# Side-chain replacements in a minibinder against a nitroreductase domain-containing protein

A lone histidine, set in a loop beside two glutamates, distinguishes the site studied on this nitroreductase domain-containing protein. The starting design was a 68-residue minibinder that met the site with two helices.

Target sequence: MDFKDVLASEHATRKFTDQRVSEKTVIKVIEEAQRTPSLLNSQPWRIYVAEGEVAKAIRKDHEEKVLAHEEPHEDFVSLLKVEWDTFPSKNMATMSENLDYFLRGESDAFDQAQIKLFNAPVIVFLTIPKKSPAWSIFDLGAFSQTLMLAANNRGLSTMPAHAFVKYPDVIRKYLDIPEDESIGIGIGLGYPNKKATINKYKSKRVPLDEVLKIKKDL

Starting binder sequence: MKTKKERKRIKFKRKLIKYWYKKDLRNLFNNLPRAAAKGYSKRKIFRIYRRGMRRINREAFRLLRSLQ

Folding the sequences together gives this model.
């Protein structure tokens, strides 16, 4: 696949099919993602893959916690959406409004997808040591993006979501993640349900002049 | 004293607090029938409702107070 086509086709998949992803394919995607550069080649990431019955169990236990309205306790402390700086807060609200409009007031479809962890047949969890600088979080982001591009190039779809890491006790129950590692991100991996309306939504980007400044004169 | 820029930021943040508060309430209420469909008892569903309402209201109150 041409690199421009990989970039153009990449967007979050919010509902997956039950189609199995071969373990060999998952390993190849992760091998390609290992090409990601890191600060001083530190390679701080650890990779844990849930598939099959383990992925199903994680999705089931997650749903139970969401329906019980249990407070999230993710390893990386987050801010409430309003507590973010004004520019990203506005962008998040704009996306929420655009998605509601796209779904014609069926916001349940997105909430249902999140509750079910998108029906993801494979979930990749990325961790870093608890004793990590902010630069290791930056490196996780680079690894995550490389992984998603590699998957897309192989005809797979991905969904990086905060929902996957809301309840790290659910994740640790089924995966042997040491307590001295912080779970940073979860990525759903599989084949898209092409008939799901929610999979047709593509996020908009702010105008470039809102995020770019070029200086050449003093 | 608050500047014109800060007053504008506060007004915007109030609008956002209200927006997400309404969405949080909708999500809580939509989840109660889902819990019932999963076999949760009426007593457990009422406990979930009380916990959810308390948390949602506490967060909104805290956010509004932070704007002063």
């Amino acid at each position: 696949m041409d690199f421009k086509d990989v970039l153009a086709s990449e967007h979050a998949t919010r509902k997956f099919t039950d189609q199995r992803v071969s373990e060999k394919t998952v390993i190849k995607v992760i091998e390609e993602a290992q090409r990601t550069p890191s600060l001083l080649n530190s390679q701080p990431w650890r990779i844990y893959v849930a598939e099959g019955e383990v992925a199903k169990a994680i999705r089931k236990d997650h749903e139970e916690k969401v329906l019980a309205h249990e407070e999230p306790h993710e390893d990386f402390v987050s801010l409430l959406k309003v507590e973010w700086d004004t520019f990203p807060s506005k962008n998040m609200a704009t996306m929420s409004e655009n998605l509601d409009y796209f779904l014609r007031g069926e916001s349940d479809a997105f909430d249902q997808a999140q509750i079910k962890l998108f029906n993801a047949p494979v979930i990749v969890f990325l961790t870093i040591p608890k004793k990590s600088p902010a630069w290791s979080i930056f490196d996780l982001g680079a690894f995550s993006q490389t992984l998603m591009l590699a998957a897309n190039n192989r005809g797979l779809s991905t969904m990086p979501a905060h929902a996957f890491v809301k309840y790290p006790d659910v994740i640790r129950k089924y995966l042997d993640i040491p307590e001295d590692e912080s779970i940073g991100i979860g990525i759903g991996l599989g084949y898209p349900n092409k008939k799901a309306t929610i999979n047709k939504y593509k996020s908009k980007r702010v105008p470039l002049d809102e995020v770019l400044k070029i200086k050449k004169d003093l | 004293m608050k500047t014109k820029k800060e007053r504008k930021r506060i007004k915007f943040k109030r609008k956002l607090i209200k927006y997400w508060y309404k969405k949080d309430l909708r999500n809580l209420f939509n989840n109660l029938p889902r819990a019932a469909a999963k076999g949760y008892s009426k007593r457990k569903i009422f406990r979930i409702y009380r916990r959810g309402m308390r948390r949602i209201n506490r967060e909104a109150f805290r956010l509004l107070r932070s704007l002063q």

Nothing was measured; all structures and effects on binding were model predictions. Each round was compared with the best design up to that point, termed the reference.

## 1. W20M

W20M appeared inconsequential for predicted binding. In the binder's first helix, Trp20 had rested against target Lys81, Ala93 and Ser96, whereas methionine reached target Leu80 and Val82. These new nonpolar contacts may have offset the loss of the ring. The starting design remained the reference.

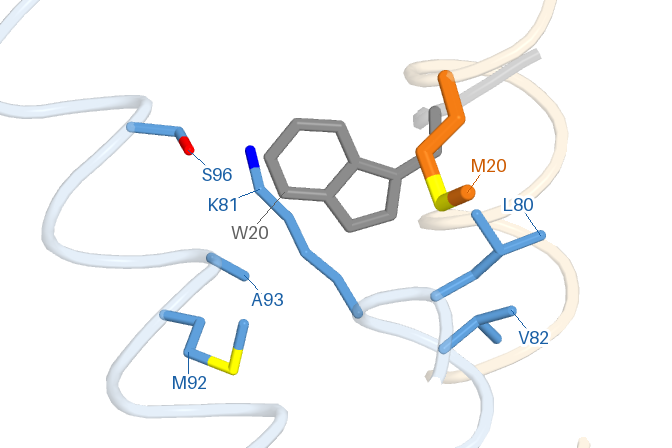
W20M, with the old side chain in gray, the new one in orange and target residues, including Leu80, Lys81 and Val82, in blue. Here and below, any dashes link polar atoms that lie close in one sampled model; the text follows the consensus of the predictions, so the two can differ.

## 2. K13H

Computed affinity following K13H turned out lower. Binder Lys13, also in the first helix, had hydrogen-bonded to the backbone of target Val82 and Trp84. Histidine kept the Val82 bond and traded the other for one to target Thr86. A rigid ring may fit this loop less well than a flexible chain, and lysine was retained.

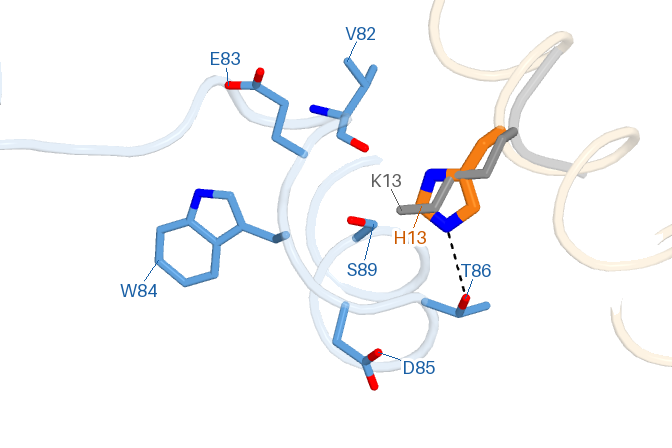
K13H beside target Val82, Trp84 and Thr86.

## 3. W20V

W20V left the design a weaker binder in the model and was discarded. Valine lost the tryptophan's contacts with target Lys81, Ala93 and Ser96 and found no lasting substitute. Unlike methionine, it was probably too short to span the gap to the target.

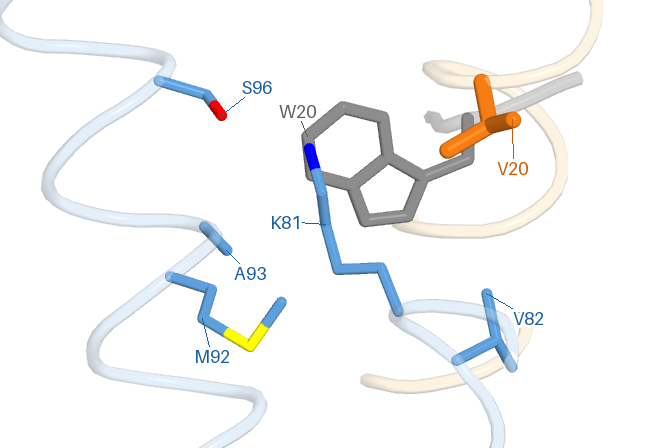
W20V with target Lys81, Ala93 and Ser96.

## 4. L16R

Had L16R been adopted, the target would be expected to be held more weakly. Binder Leu16 lay against target Val82 and Ser89; arginine kept Ser89 but exchanged Val82 for Ala93. It formed no salt bridge, so its charge may have gone uncompensated in a spot better suited to leucine.

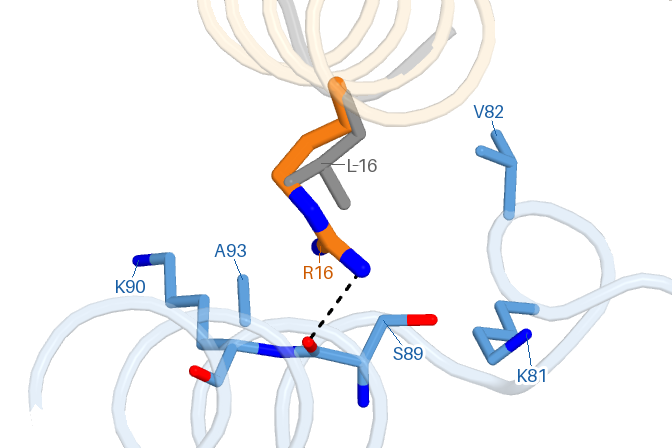
L16R among target Val82, Ser89 and Ala93.

## 5. R34S

The binder carrying R34S underperformed the reference in predicted binding and was set aside. Late in the first helix, Arg34 had paired with target Asp108 while lying along Leu67, Gln112 and Ile115. Serine still touched target Leu67 and hydrogen-bonded to Gln112, but losing both the salt bridge and the Ile115 contact plausibly cost more than it gained.

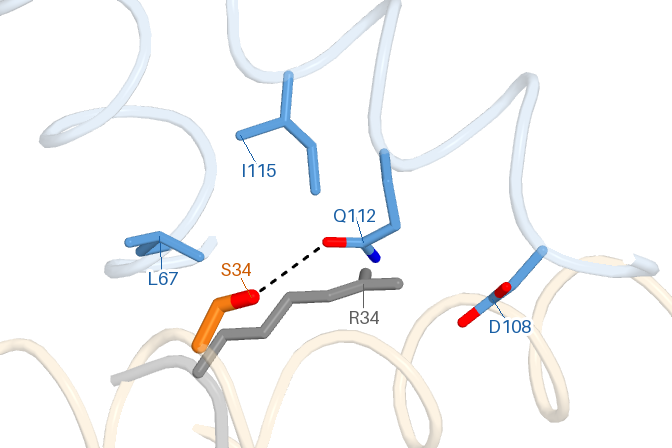
R34S with target Leu67, Asp108, Gln112 and Ile115.

## 6. R51L

R51L appeared to make little difference to modelled binding and was not kept. In the binder's second helix, Arg51 had donated a hydrogen bond to the backbone of target Ala68, whereas leucine only grazed Ala68 and His69. That bond therefore seemed to contribute little.

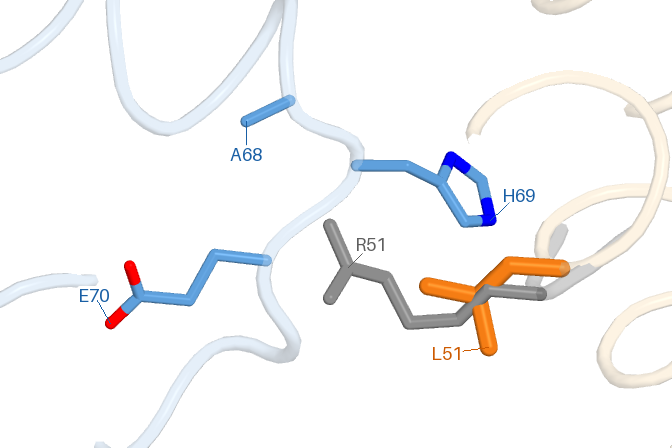
R51L next to target Ala68, His69 and Glu70.

## 7. L28H

Predicted affinity following L28H turned out higher, and this design became the reference. Leu28, in the binder's first helix, had simply leaned on target His69. Histidine preserved that contact and added a hydrogen bond, suggesting that a polar ring was the better partner.

Elsewhere, binder Arg55 gained a salt bridge with target Glu71, while binder Arg34 lost contact with target Leu67 and Ile115. The benefit may thus have involved more than the new bond.

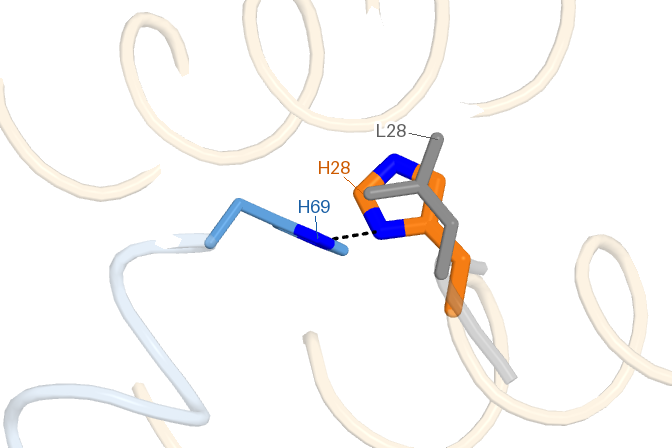
L28H alongside target His69.

## 8. K23R

With K23R, the target was predicted to be held about equally tightly. Binder Lys23 already formed a salt bridge with target Asp100. Arginine kept it, added another to Asp111 and hydrogen-bonded to Ser96. The extra polar contacts may have only repaid the cost of shedding water, and lysine stayed.

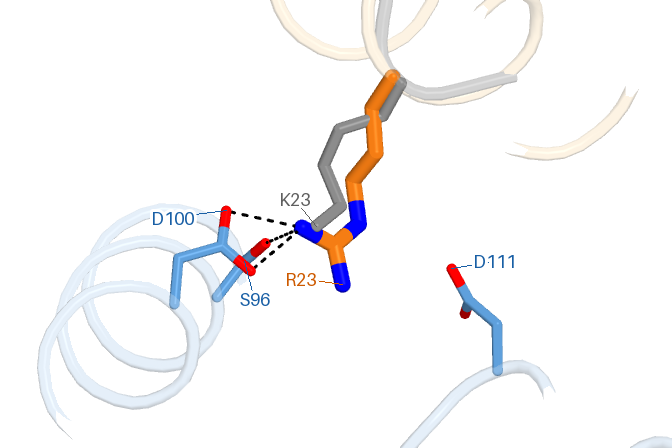
K23R with target Ser96, Asp100 and Asp111.

## 9. A35F

A35F made the design a weaker predicted binder and was rejected. Ala35, late in the binder's first helix, had no persistent target contact, whereas phenylalanine reached target Leu67. Nearby, binder Lys38 lost its packing against target Glu63. The ring may have crowded this region, although the contacts did not establish that.

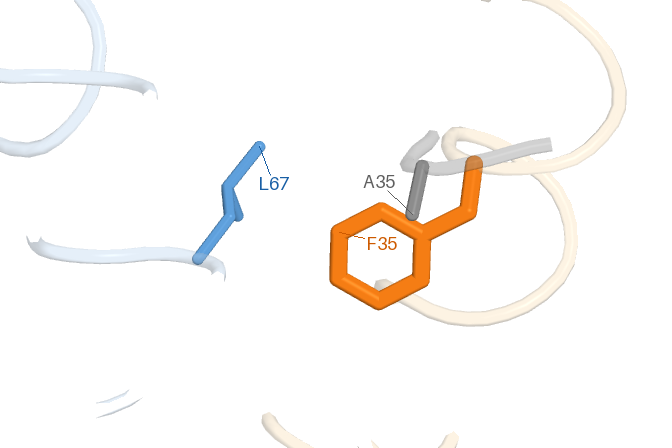
A35F near target Leu67.

## 10. A35Y

The binder carrying A35Y fell far short of the reference in computed binding. Tyrosine likewise met target Leu67, and binder Asn31 lost its own contact with that residue. Both aromatic replacements suggested limited room, so alanine was kept. The contacts did not clearly explain why tyrosine cost so much more.

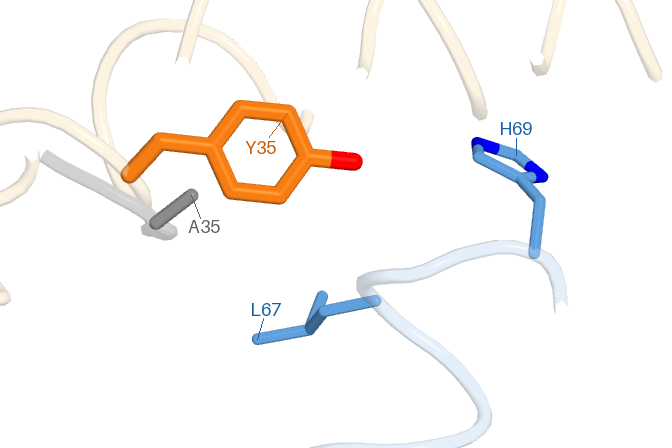
A35Y with target Leu67 and His69.

## 11. R34I

R34I appeared neutral for predicted binding, and arginine remained. Isoleucine gave up the salt bridge to target Asp108 and the hydrogen bond to Gln112, but nestled against Leu67, Gln112 and Ile115. Taken with the serine result, this suggested that binder position 34 could contribute through either charge pairing or sufficient nonpolar surface.

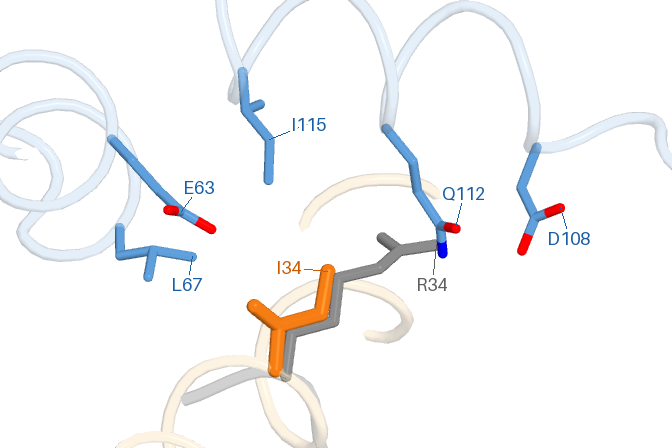
R34I among target Leu67, Asp108, Gln112 and Ile115.

## 12. R51Y

Modelled affinity following R51Y turned out essentially unchanged, so the reference stood. Binder Arg51 now lay against target His69, and tyrosine did the same. With leucine also tolerated earlier, this position seemed to have no particular need for a positive charge.

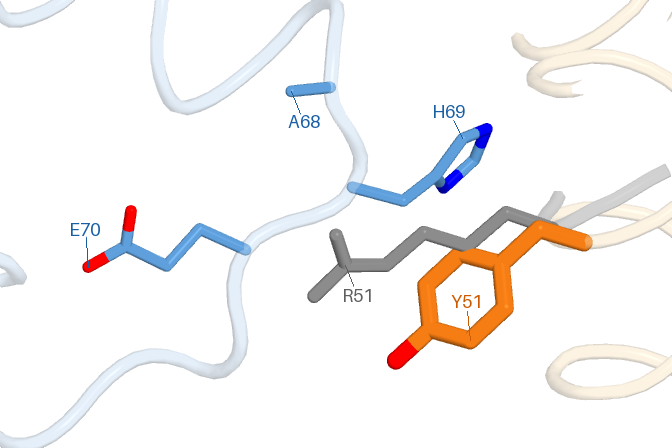
R51Y beside target Ala68, His69 and Glu70.

## 13. K13F

K13F left the design a weaker binder by prediction and was dropped. Phenylalanine contacted target Val82 and Ser89 but could not reproduce the lysine's hydrogen bonds to the backbone of Val82 and Trp84. Binder Phe12 and Leu16 also changed partners, hinting that a ring here disturbed the seating of the helix.

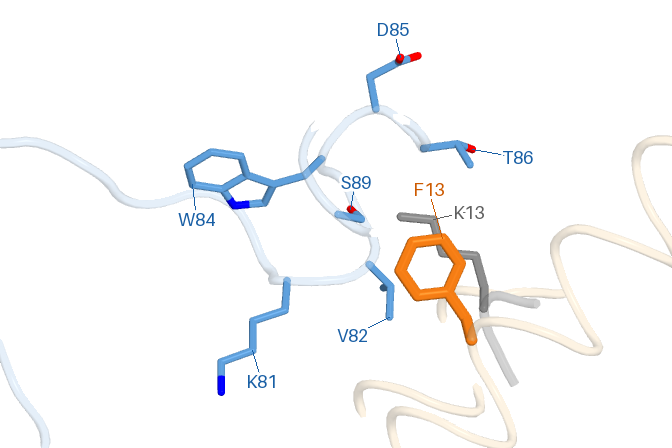
K13F with target Val82, Trp84 and Ser89.

## 14. Y19N

Y19N was predicted to loosen the hold on the target and was not adopted. Binder Tyr19, midway along the first helix, had lain across target Ser96 and Glu97, hydrogen-bonding to the former and to the backbone of the latter. Asparagine maintained no contact, and the binder docked differently. The tyrosine's reach probably helped to fix the binding orientation.

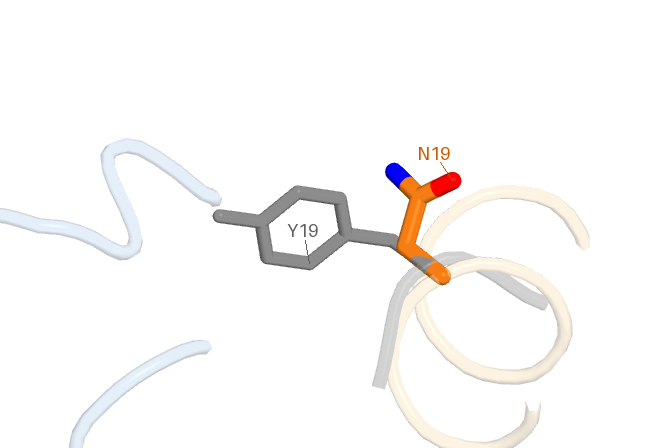
Y19N, with the old binder superposed on the new pose and no target residue near enough to draw.

## 15. K13L

The binder carrying K13L roughly matched the reference in predicted binding and did not replace it. Leucine lost both hydrogen bonds to the target backbone and merely brushed Val82. Those bonds thus seemed dispensable, although new ones from binder Asn31 to target Asp111 and Gln112 may have compensated. Ring shape was the likelier problem with histidine and phenylalanine.

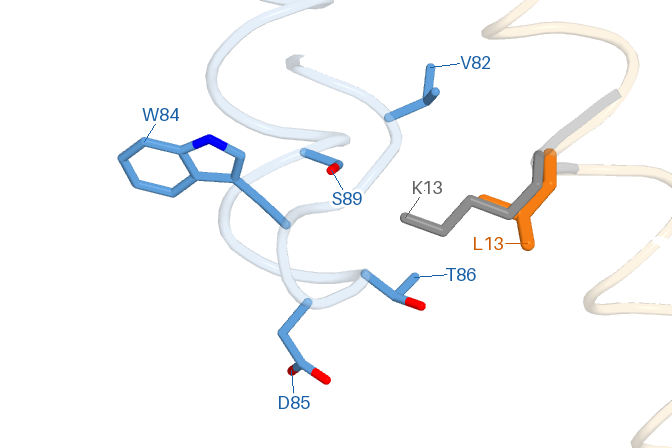
K13L near target Val82, Trp84 and Thr86.

## 16. W20Y

W20Y appeared beneficial to predicted binding and was carried forward alongside L28H. Tyrosine kept the tryptophan's contact with target Lys81 and exchanged Ala93 and Ser96 for Val82. Binder Tyr19 also gained a hydrogen bond to target Asp100, and binder Arg26 one to the backbone of target Ser107. The smaller ring may have let the helix settle more favorably while retaining the reach that valine lacked.

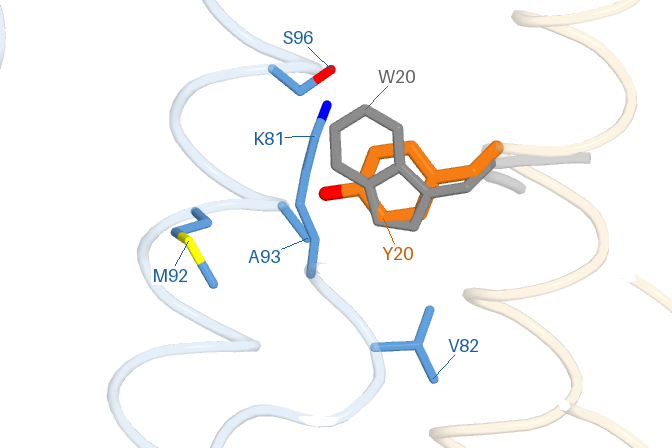
W20Y with target Lys81, Val82, Ala93 and Ser96.

## 17. N27S

Computed affinity following N27S was about the same, and asparagine was retained. Binder Asn27 had rested on target Asp111, to which serine instead formed a hydrogen bond. Any gain may have been cancelled as binder Lys23 and Arg26 lost their hydrogen bonds to target Ser96 and Ser107, respectively.

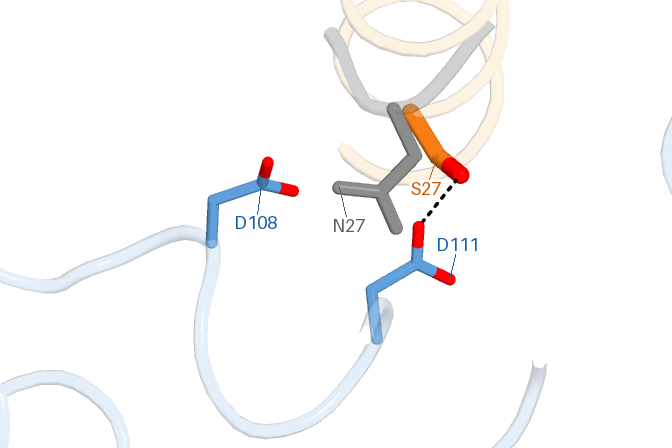
N27S beside target Asp108 and Asp111.

## 18. I17V+Y40W

I17V+Y40W left the design a stronger predicted binder, and both replacements were kept. At binder position 17, valine preserved the isoleucine's contact with target Val82. In the loop between the binder's helices, Tyr40 had only skimmed target Glu64 and Leu67, whereas tryptophan packed against both. The broader ring offered a plausible explanation, but neither replacement was tested alone, so the gain belonged to the pair.

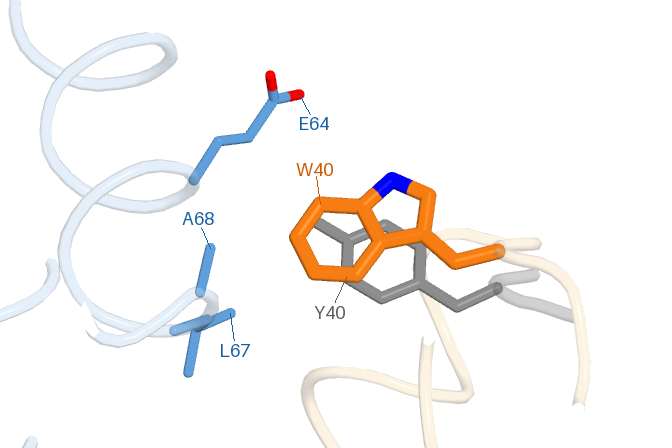
Y40W with target Glu64, Leu67 and Ala68.

## The final design and the target's preferences

The best design overall carried I17V+W20Y+L28H+Y40W. It was predicted to bind far better than the starting design, and its interface was modelled with confidence.

Final binder sequence: MKTKKERKRIKFKRKLVKYYYKKDLRNHFNNLPRAAAKGWSKRKIFRIYRRGMRRINREAFRLLRSLQ

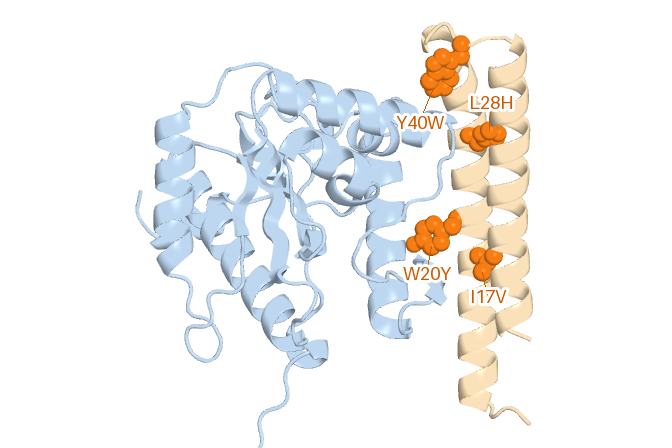
The whole final complex, with the target in pale blue, the binder in pale orange and side chains that differ from the start as orange spheres.

The binder's first helix carried most of the interface. The predictions favored leucine at position 16 against target Ser89, tyrosine at 19 across target Ser96 and Glu97, tyrosine at 20 against target Lys81 and Val82, and a hydrogen-bonding histidine at 28 opposite target His69. Tryptophan at loop position 40, over target Glu64 and Leu67, was favored together with valine at 17.

Basic side chains complemented the site's acidic residues, but with some latitude. Binder position 23 accepted lysine or arginine, 34 arginine or isoleucine, 13 lysine or leucine, and 51 arginine, leucine or tyrosine. The predictions argued against rings at binder positions 13 and 35, arginine at 16, and short side chains such as asparagine at 19, valine at 20 and serine at 34.